A tryptophan on a β-strand, close to a short helix, is the most distinctive residue of this site on HypC, a hydrogenase maturation protein from Actinomycetes. Neighbouring strands add glutamates and leucines, and the binder is an antibody Fv. Every structure and every change in binding described here comes from a computational prediction, and none has been measured in an experiment.

Target sequence: MCLGELAEVVEAPDGHTALVLARGRTTRVSLLTLDGAVAPGDWLLCHSGFALRRISPQEAHDAAALRATAPDTTPADVTTREEGP

Starting antibody: VH: DVQLQESGPSLVKPSQTLSLTCSVTGDGADKLRVSWIRKFPGNRLEYMGYVTSIDETFYNPSLKSRISITRDTSKNQYYLDLNSVTTEDTATYYCANRTGEYWGQGTLVTVSA VL: DIVLTQSPATLSVTPGNSVSLSCRASQSVEEFVHWYQQKSHESPRLLIKFTTTRLSGIPSRFSGSGSGTDFTLSINSVETEDFGMYFCQQLSELPFTFGGGTKLEIK

Folding the sequences together gives this model.
Amino acid sequence: MCLGELAEVVEAPDGHTALVLARGRTTRVSLLTLDGAVAPGDWLLCHSGFALRRISPQEAHDAAALRATAPDTTPADVTTREEGP
Amino acid sequence: DVQLQESGPSLVKPSQTLSLTCSVTGDGADKLRVSWIRKFPGNRLEYMGYVTSIDETFYNPSLKSRISITRDTSKNQYYLDLNSVTTEDTATYYCANRTGEYWGQGTLVTVSA
Amino acid sequence: DIVLTQSPATLSVTPGNSVSLSCRASQSVEEFVHWYQQKSHESPRLLIKFTTTRLSGIPSRFSGSGSGTDFTLSINSVETEDFGMYFCQQLSELPFTFGGGTKLEIK
Repeated sequence: MCLGELAEVVEAPDGHTALVLARGRTTRVSLLTLDGAVAPGDWLLCHSGFALRRISPQEAHDAAALRATAPDTTPADVTTREEGP
Repeated sequence: DVQLQESGPSLVKPSQTLSLTCSVTGDGADKLRVSWIRKFPGNRLEYMGYVTSIDETFYNPSLKSRISITRDTSKNQYYLDLNSVTTEDTATYYCANRTGEYWGQGTLVTVSA
Repeated sequence: DIVLTQSPATLSVTPGNSVSLSCRASQSVEEFVHWYQQKSHESPRLLIKFTTTRLSGIPSRFSGSGSGTDFTLSINSVETEDFGMYFCQQLSELPFTFGGGTKLEIK
């Protein structure tokens, strides 16, 4: 299952691209497939350089929490906040 | 426009916790996201960390488990706690928005016995 | 952590002359570099965001260039109010580290 990447909008200077922060890295994504503008602080689901859809703060929170509780053969994500880049 | 202001003690003893507050006011304050930065004597700037709109945190590895950044959305306030301080934590502490357009005035915190 | 090395550490210039300040990154940061000015007893002031974009209200004598690992802040015809510290910052990868600064002083 390909889950796309959660990203927080950093800057959206026009209607074509946005700068986003995902897993500690700043990247540029295309807004070609979205209707309407995005704003700093919005959350997006991104894949292959495209913003696929907007997600709510609650949905972003739930997705981040799920990754933090991944099943344990190696509990790597349990301490994600402490492992920053 | 937006204004940021740091507040907290100016003197902290070694081994104690340094606690600072960043208050954000003005139009768009509820949309602003804050980073903490400090400037050491000798003009070295250090990015300390930030907290996201979903309360995820990113901390500079140099600060590891000593740092905690939290927020209160109802007050548009951000909080910095730095545990177990030493004299090497003496610095001017700033809050700024993530992309650096707005900075607080900074607060000098001295760690001394 | 990405290390930013600024050079020179101090740059002495006569007002009216032009200067270039260097910022070099330990790995590619693409175009994600900001430039700040900080005068004594003031907070940092953002001049240039993302390598080339001058903020509103910043004089046109300031310009930025570069990409990847090598970045330059240029000041054409330095004025007396330009003296102070200049810092670069990378925003490519957390922690968003700063350079060590360049002091621009009157010759």

Residues are numbered sequentially along each chain, without an antibody numbering scheme. At the start, heavy-chain CDR-H2 lies against target Trp43 and the helix, while CDR-H3 reaches target Glu8 and Val9. The light chain covers target Glu11, Leu19, Leu21 and the stretch from Gly24 to Arg28. Each step mutates the reference, meaning the best design so far, and is compared with it.

## Step 1: light-chain Leu94Val

Light-chain Leu94, in CDR-L3, rests against target Leu21 and Gly24 and forms a backbone-to-backbone hydrogen bond with Gly24. Shortening it to valine leaves predicted affinity about the same, so the reference stays.

Valine keeps both interactions with Gly24 but no longer reaches Leu21. That hydrophobic contact seems to matter little in this setting.

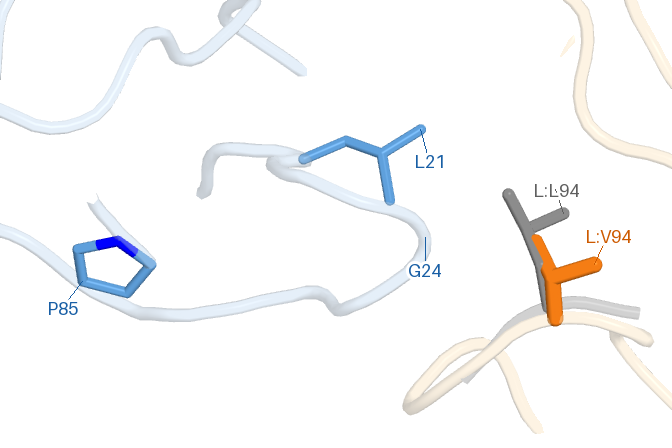
Light-chain Leu94Val near target Leu21 and Gly24, with the old side chain in gray, the new one in orange and target residues in blue. The close-ups each come from a single predicted structure, whose polar contacts are dashed; the text counts only contacts that most of the models share.

## Step 2: heavy-chain Glu56Val and Thr99Asn

Heavy-chain Glu56, in CDR-H2, only grazes target Trp43 and Ala64, and Thr99, in CDR-H3, brushes target Val10. Together, Glu56Val and Thr99Asn are expected to enhance affinity, and the pair enters the reference.

Asn99 forms a hydrogen bond to the backbone of Val10, while Val56 has just a faint contact with Ala64. An amide is a good partner for exposed backbone, and removing a charge beside nonpolar residues may also help. This step cannot divide the credit.

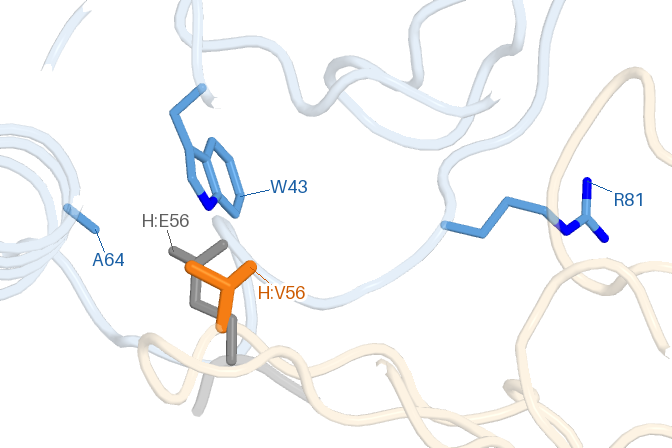
Heavy-chain Glu56Val with target Trp43, Ala64 and Arg81.

## Step 3: heavy-chain Ser53Asn

Heavy-chain Ser53, in CDR-H2, is hydrogen-bonded to target Trp43 in the starting model but only skims it in the current reference. With asparagine here, the antibody is predicted to bind more tightly, and it becomes the reference.

Asn53 restores the hydrogen bond to Trp43. Its longer side chain probably spans the gap more comfortably than serine's hydroxyl.

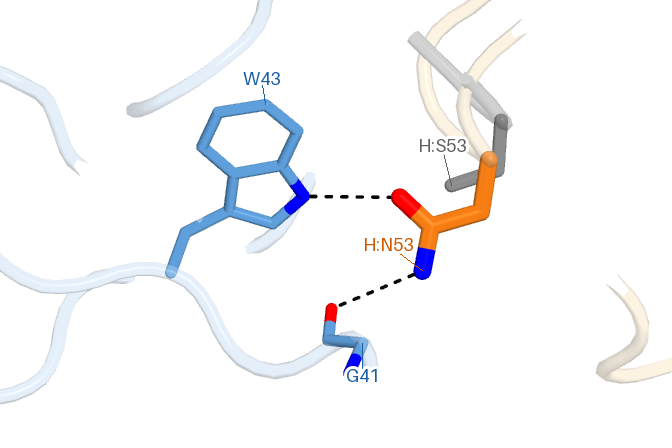
Heavy-chain Ser53Asn beside target Gly41 and Trp43.

## Step 4: heavy-chain Ile54Lys and light-chain Phe50Asn

Heavy-chain Ile54 nestles among target Trp43, Pro57, Ala60 and His61. Light-chain Phe50, in CDR-L2, lies over target Glu11 and Leu19. Making both polar is expected to reduce affinity sharply, and the reference is unchanged.

Lys54 makes only glancing contact with target Gly41 and Pro57, and Asn50 hydrogen-bonds to Glu11 but leaves Leu19. The antibody repositions: heavy-chain Thr52 and Asn53 lose Trp43, though Val56 now meets it, and heavy-chain Arg33 loses Gly41. A new hydrogen bond seems poor compensation for the lost hydrophobic packing, but either mutation could be the main cause.

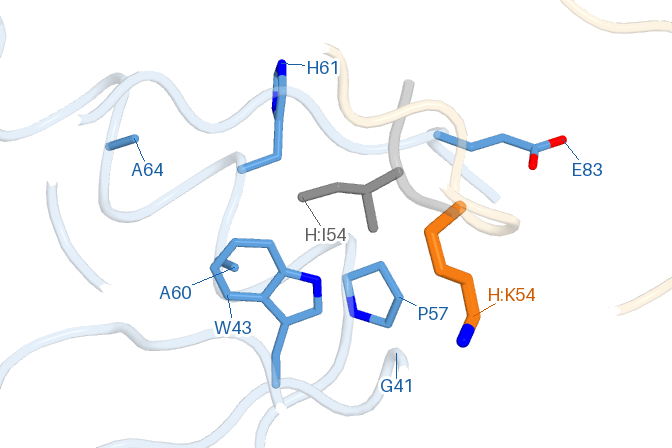
Heavy-chain Ile54Lys with target Gly41, Trp43, Pro57, Ala60 and His61.

## Step 5: heavy-chain Asn53His and light-chain Glu31Ile

Heavy-chain Asn53 holds its hydrogen bond to target Trp43, and light-chain Glu31, in CDR-L1, forms a salt bridge with target Arg28. The double mutant is predicted to bind far more weakly and is set aside.

His53 leans on target Gly41 instead of bonding to Trp43, and Ile31 hardly reaches Arg28. As the antibody moves, heavy-chain Val56 replaces Thr52 against Trp43, and light-chain Phe32 picks up target Thr27. The lost polar interactions are a likely cause, although their separate costs are unknown.

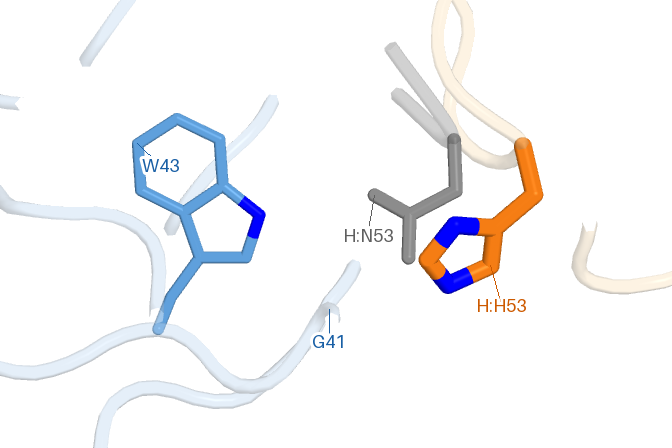
Heavy-chain Asn53His beside target Gly41 and Trp43.

## Step 6: heavy-chain Tyr59Leu and Arg98Lys

Heavy-chain Tyr59, in CDR-H2, has no consistent contact with the target. In this reference, Arg98 of CDR-H3 sits only loosely against target Glu8, Val10 and Leu21. The two mutations make no appreciable difference to predicted affinity and are not kept.

Leu59 also stays clear of the target, and Lys98 retains both the positive charge and the same light contacts. The interface apparently changes very little.

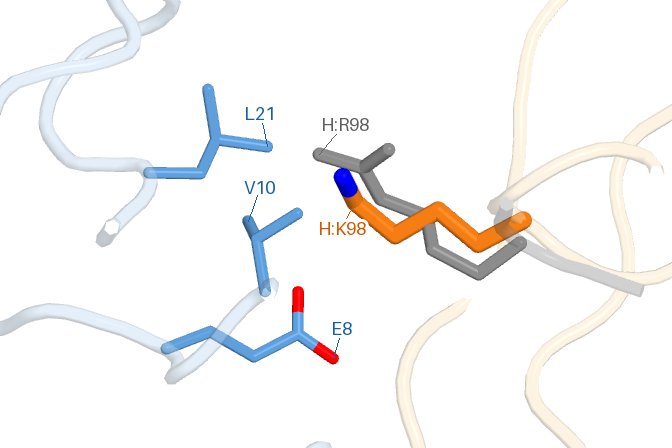
Heavy-chain Arg98Lys with target Glu8, Val10 and Leu21.

## Step 7: heavy-chain Phe58Trp and light-chain Phe32Tyr

Heavy-chain Phe58, in CDR-H2, does not reliably reach the target, whereas light-chain Phe32, in CDR-L1, covers target Leu19 and Thr26. After these aromatic swaps, the antibody is predicted to bind about as tightly as before. The reference stands.

Despite some movement of the antibody, Tyr32 covers the same residues and Trp58 finds no lasting partner. The ring at light-chain position 32 probably does the work, with the added hydroxyl simply tolerated.

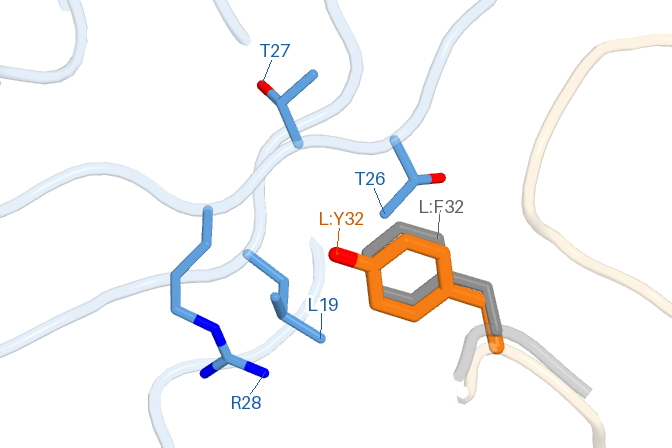
Light-chain Phe32Tyr with target Leu19, Thr26, Thr27 and Arg28.

## Step 8: heavy-chain Phe58Leu and Tyr59Met

Heavy-chain Phe58 and Tyr59, neither in regular contact with the target, now both become nonaromatic. Expected affinity holds level, and neither mutation is carried forward.

The antibody settles differently, with Leu58 against target Leu21 and Val78 and Met59 still out of contact. Heavy-chain Tyr50 gains target Glu8, and light-chain Phe32 gains target Thr27. Extra contacts do not necessarily make a better design, and nothing in these explains the lack of gain.

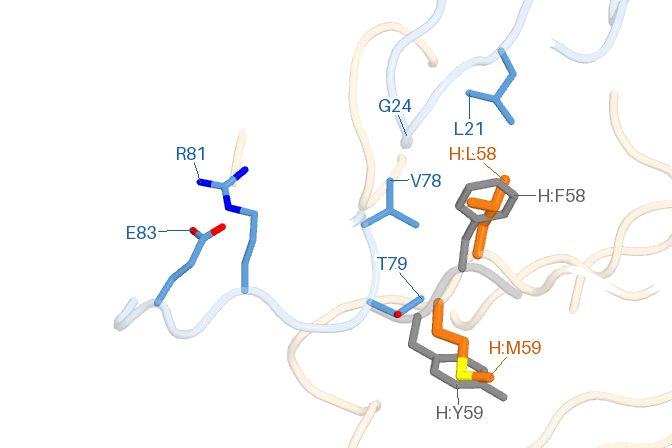
Heavy-chain Phe58Leu and Tyr59Met with target residues including Leu21, Gly24 and Val78.

## Step 9: light-chain Lys49Leu

Light-chain Lys49 is a framework residue that forms a salt bridge with target Glu11. Leucine in its place is expected to reduce affinity greatly, so the reference keeps lysine.

Leu49 makes no stable contact with the target. Heavy-chain Glu101 also lies near Glu11, so the lysine may both attract the target and offset repulsion between the two acids. This single mutation shows how much a framework position can matter to the prediction.

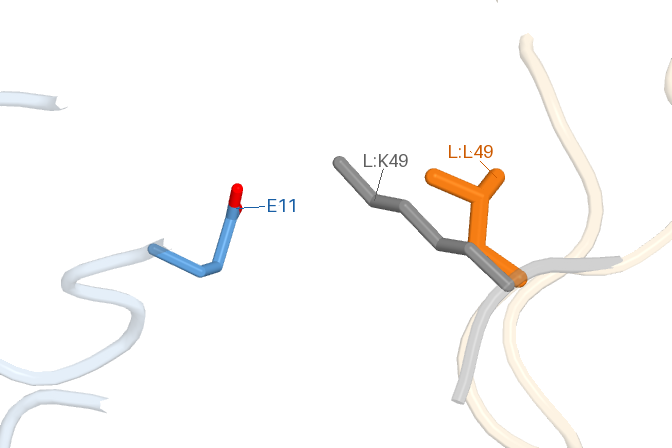
Light-chain Lys49Leu and target Glu11.

## Step 10: heavy-chain Ala29Met and Asp55Leu

Neither heavy-chain Ala29, in CDR-H1, nor Asp55, in CDR-H2, has a persistent target contact. With methionine and leucine at these positions, the design is predicted to bind more tightly and takes over as the reference.

Met29 remains out of contact, and Leu55 just brushes target His61. The antibody shifts, however, so that heavy-chain Lys31 replaces Arg33 against target Gly41 and forms a salt bridge with target Asp42. The benefit may therefore be indirect, arising from how the loops sit, and cannot be assigned to either mutation alone.

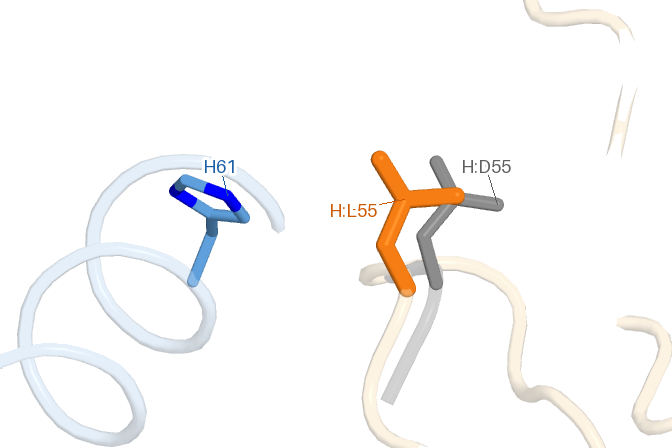
Heavy-chain Asp55Leu near target His61.

## Step 11: light-chain Leu94Met

In the current reference, light-chain Leu94 touches target Gly24 and keeps its backbone hydrogen bond to it. Methionine here is expected to reduce affinity by a wide margin and is dropped.

Met94 preserves both interactions, so the local contacts do not explain the loss. Farther away, heavy-chain Arg98 loses its salt bridge with target Glu8, while heavy-chain Arg33 gains contacts with target Glu8, Pro40 and the Val9 backbone. Leucine's shape may help seat the antibody as a whole.

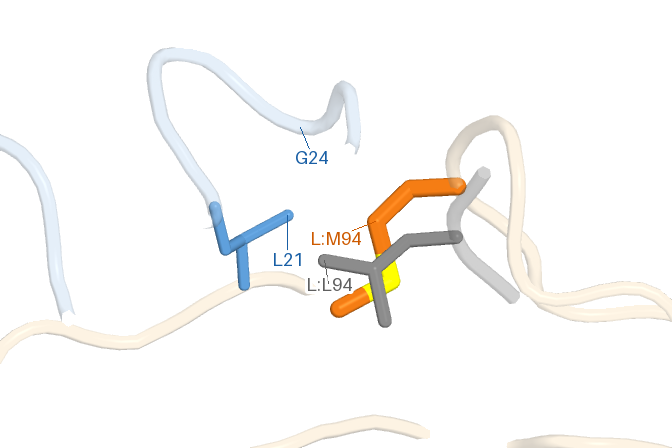
Light-chain Leu94Met with target Leu21 and Gly24.

## Step 12: light-chain Leu94Val

The mutation from step 1 returns on the present reference, where light-chain Leu94 contacts target Gly24. This version is predicted to bind more weakly, and leucine stays.

Val94 keeps the Gly24 interactions. Heavy-chain Arg33 again engages target Val9 and Pro40, and also takes Gly41 from heavy-chain Lys31, while heavy-chain Arg98 loses its bridge to target Glu8. The cause is uncertain, but a mutation that is neutral in one background can evidently be costly in another.

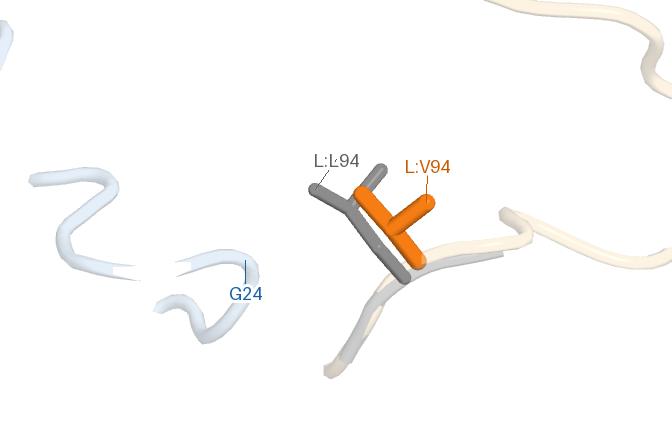
Light-chain Leu94Val near target Gly24, with the old binder superimposed on the new pose.

## Step 13: heavy-chain Arg98Asn

Heavy-chain Arg98 now lies against target Glu8 and Val10 and forms a salt bridge with Glu8. Exchanging it for asparagine has little effect on predicted affinity, and the reference remains.

Asn98 only skims target Glu8, Pro40 and Gly41. The bridge thus appears dispensable, perhaps because heavy-chain Arg33 also pairs with Glu8 in the reference. Its loss alone is unlikely to explain steps 11 and 12.

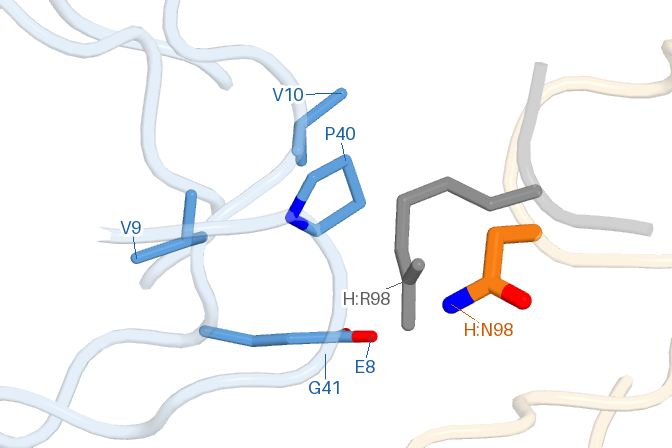
Heavy-chain Arg98Asn with target Glu8, Val9, Val10, Pro40 and Gly41.

## Step 14: light-chain Phe96Ile

Light-chain Phe96, in CDR-L3, presses against target Leu21. The isoleucine variant is predicted to bind much more weakly and is not adopted.

Ile96 has no dependable target contact, and heavy-chain Arg33 once more engages target Val9, Pro40 and Gly41. Being hydrophobic seems insufficient here: the position probably needs the reach and broad face of a ring.

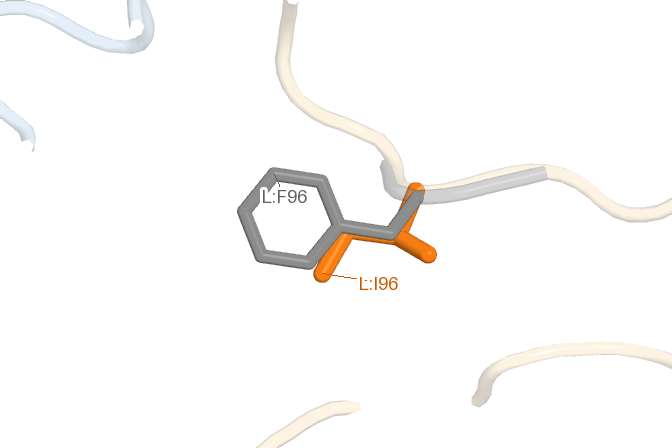
Light-chain Phe96Ile, with the old binder superimposed on the new pose and no target residue near enough to be drawn.

## Step 15: heavy-chain Asn99Glu

Heavy-chain Asn99 hydrogen-bonds to the backbone of target Val10. Glutamate is expected to reduce affinity, so asparagine is retained.

Glu99 loses contact with the target and heavy-chain Arg98 leaves Val10, although heavy-chain Val56 gains packing with target Trp43 and light-chain Glu93 with target Arg25. Glutamate lacks the amide's hydrogen-bond donor and brings negative charge toward an already acidic strand. Both may contribute, and the result supports a role for Asn99 in step 2.

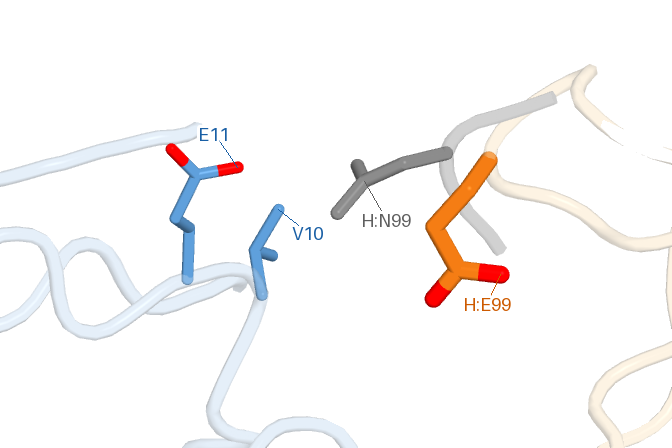
Heavy-chain Asn99Glu with target Val10 and Glu11.

## The final design and what the target favors

The best design is the reference from step 10, which carries heavy-chain Ala29Met, Ser53Asn, Asp55Leu, Glu56Val and Thr99Asn with the original light chain. It is predicted to bind far more tightly than the starting antibody, and its interface is modelled with confidence.

Final antibody: VH: DVQLQESGPSLVKPSQTLSLTCSVTGDGMDKLRVSWIRKFPGNRLEYMGYVTNILVTFYNPSLKSRISITRDTSKNQYYLDLNSVTTEDTATYYCANRNGEYWGQGTLVTVSA VL: DIVLTQSPATLSVTPGNSVSLSCRASQSVEEFVHWYQQKSHESPRLLIKFTTTRLSGIPSRFSGSGSGTDFTLSINSVETEDFGMYFCQQLSELPFTFGGGTKLEIK

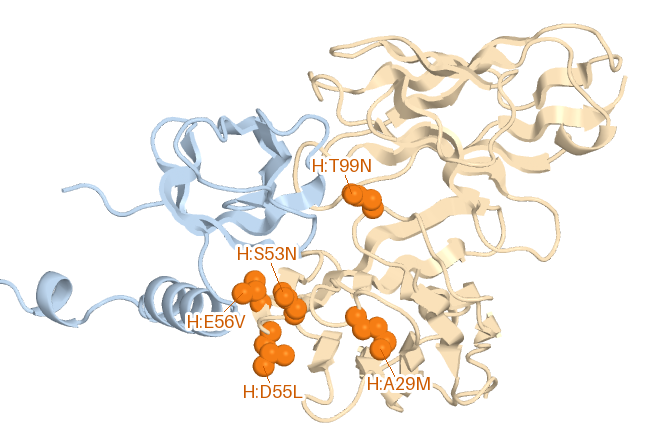
The whole final complex, with the target in pale blue, the binder in pale orange and side chains that differ from the start as orange spheres.

The predictions favor asparagine at heavy-chain positions 53 and 99, to hydrogen-bond with target Trp43 and the Val10 backbone. They favor a positive charge at light-chain 49, opposite target Glu11, and an aromatic ring at light-chain 96, against target Leu21. Leucine is preferred at light-chain 94, whose backbone pairs with target Gly24.

Paired mutations suggest, less firmly, keeping a hydrophobic side chain at heavy-chain 54 between target Trp43 and the helix, and a ring at light-chain 50 over target Leu19. They also point to nonpolar residues at heavy-chain 29, 55 and 56, with heavy-chain Lys31 paired to target Asp42. Heavy-chain 58, 59 and 98 tolerate the substitutions tried, and light-chain 32 accepts tyrosine.

The changes to avoid, by these predictions, are removing the lysine that faces target Glu11, adding an acid at heavy-chain 99, shrinking the ring on target Leu21, and trading hydrophobic packing for polar side chains. Even a conservative swap at light-chain 94 needs checking again whenever the rest of the antibody changes.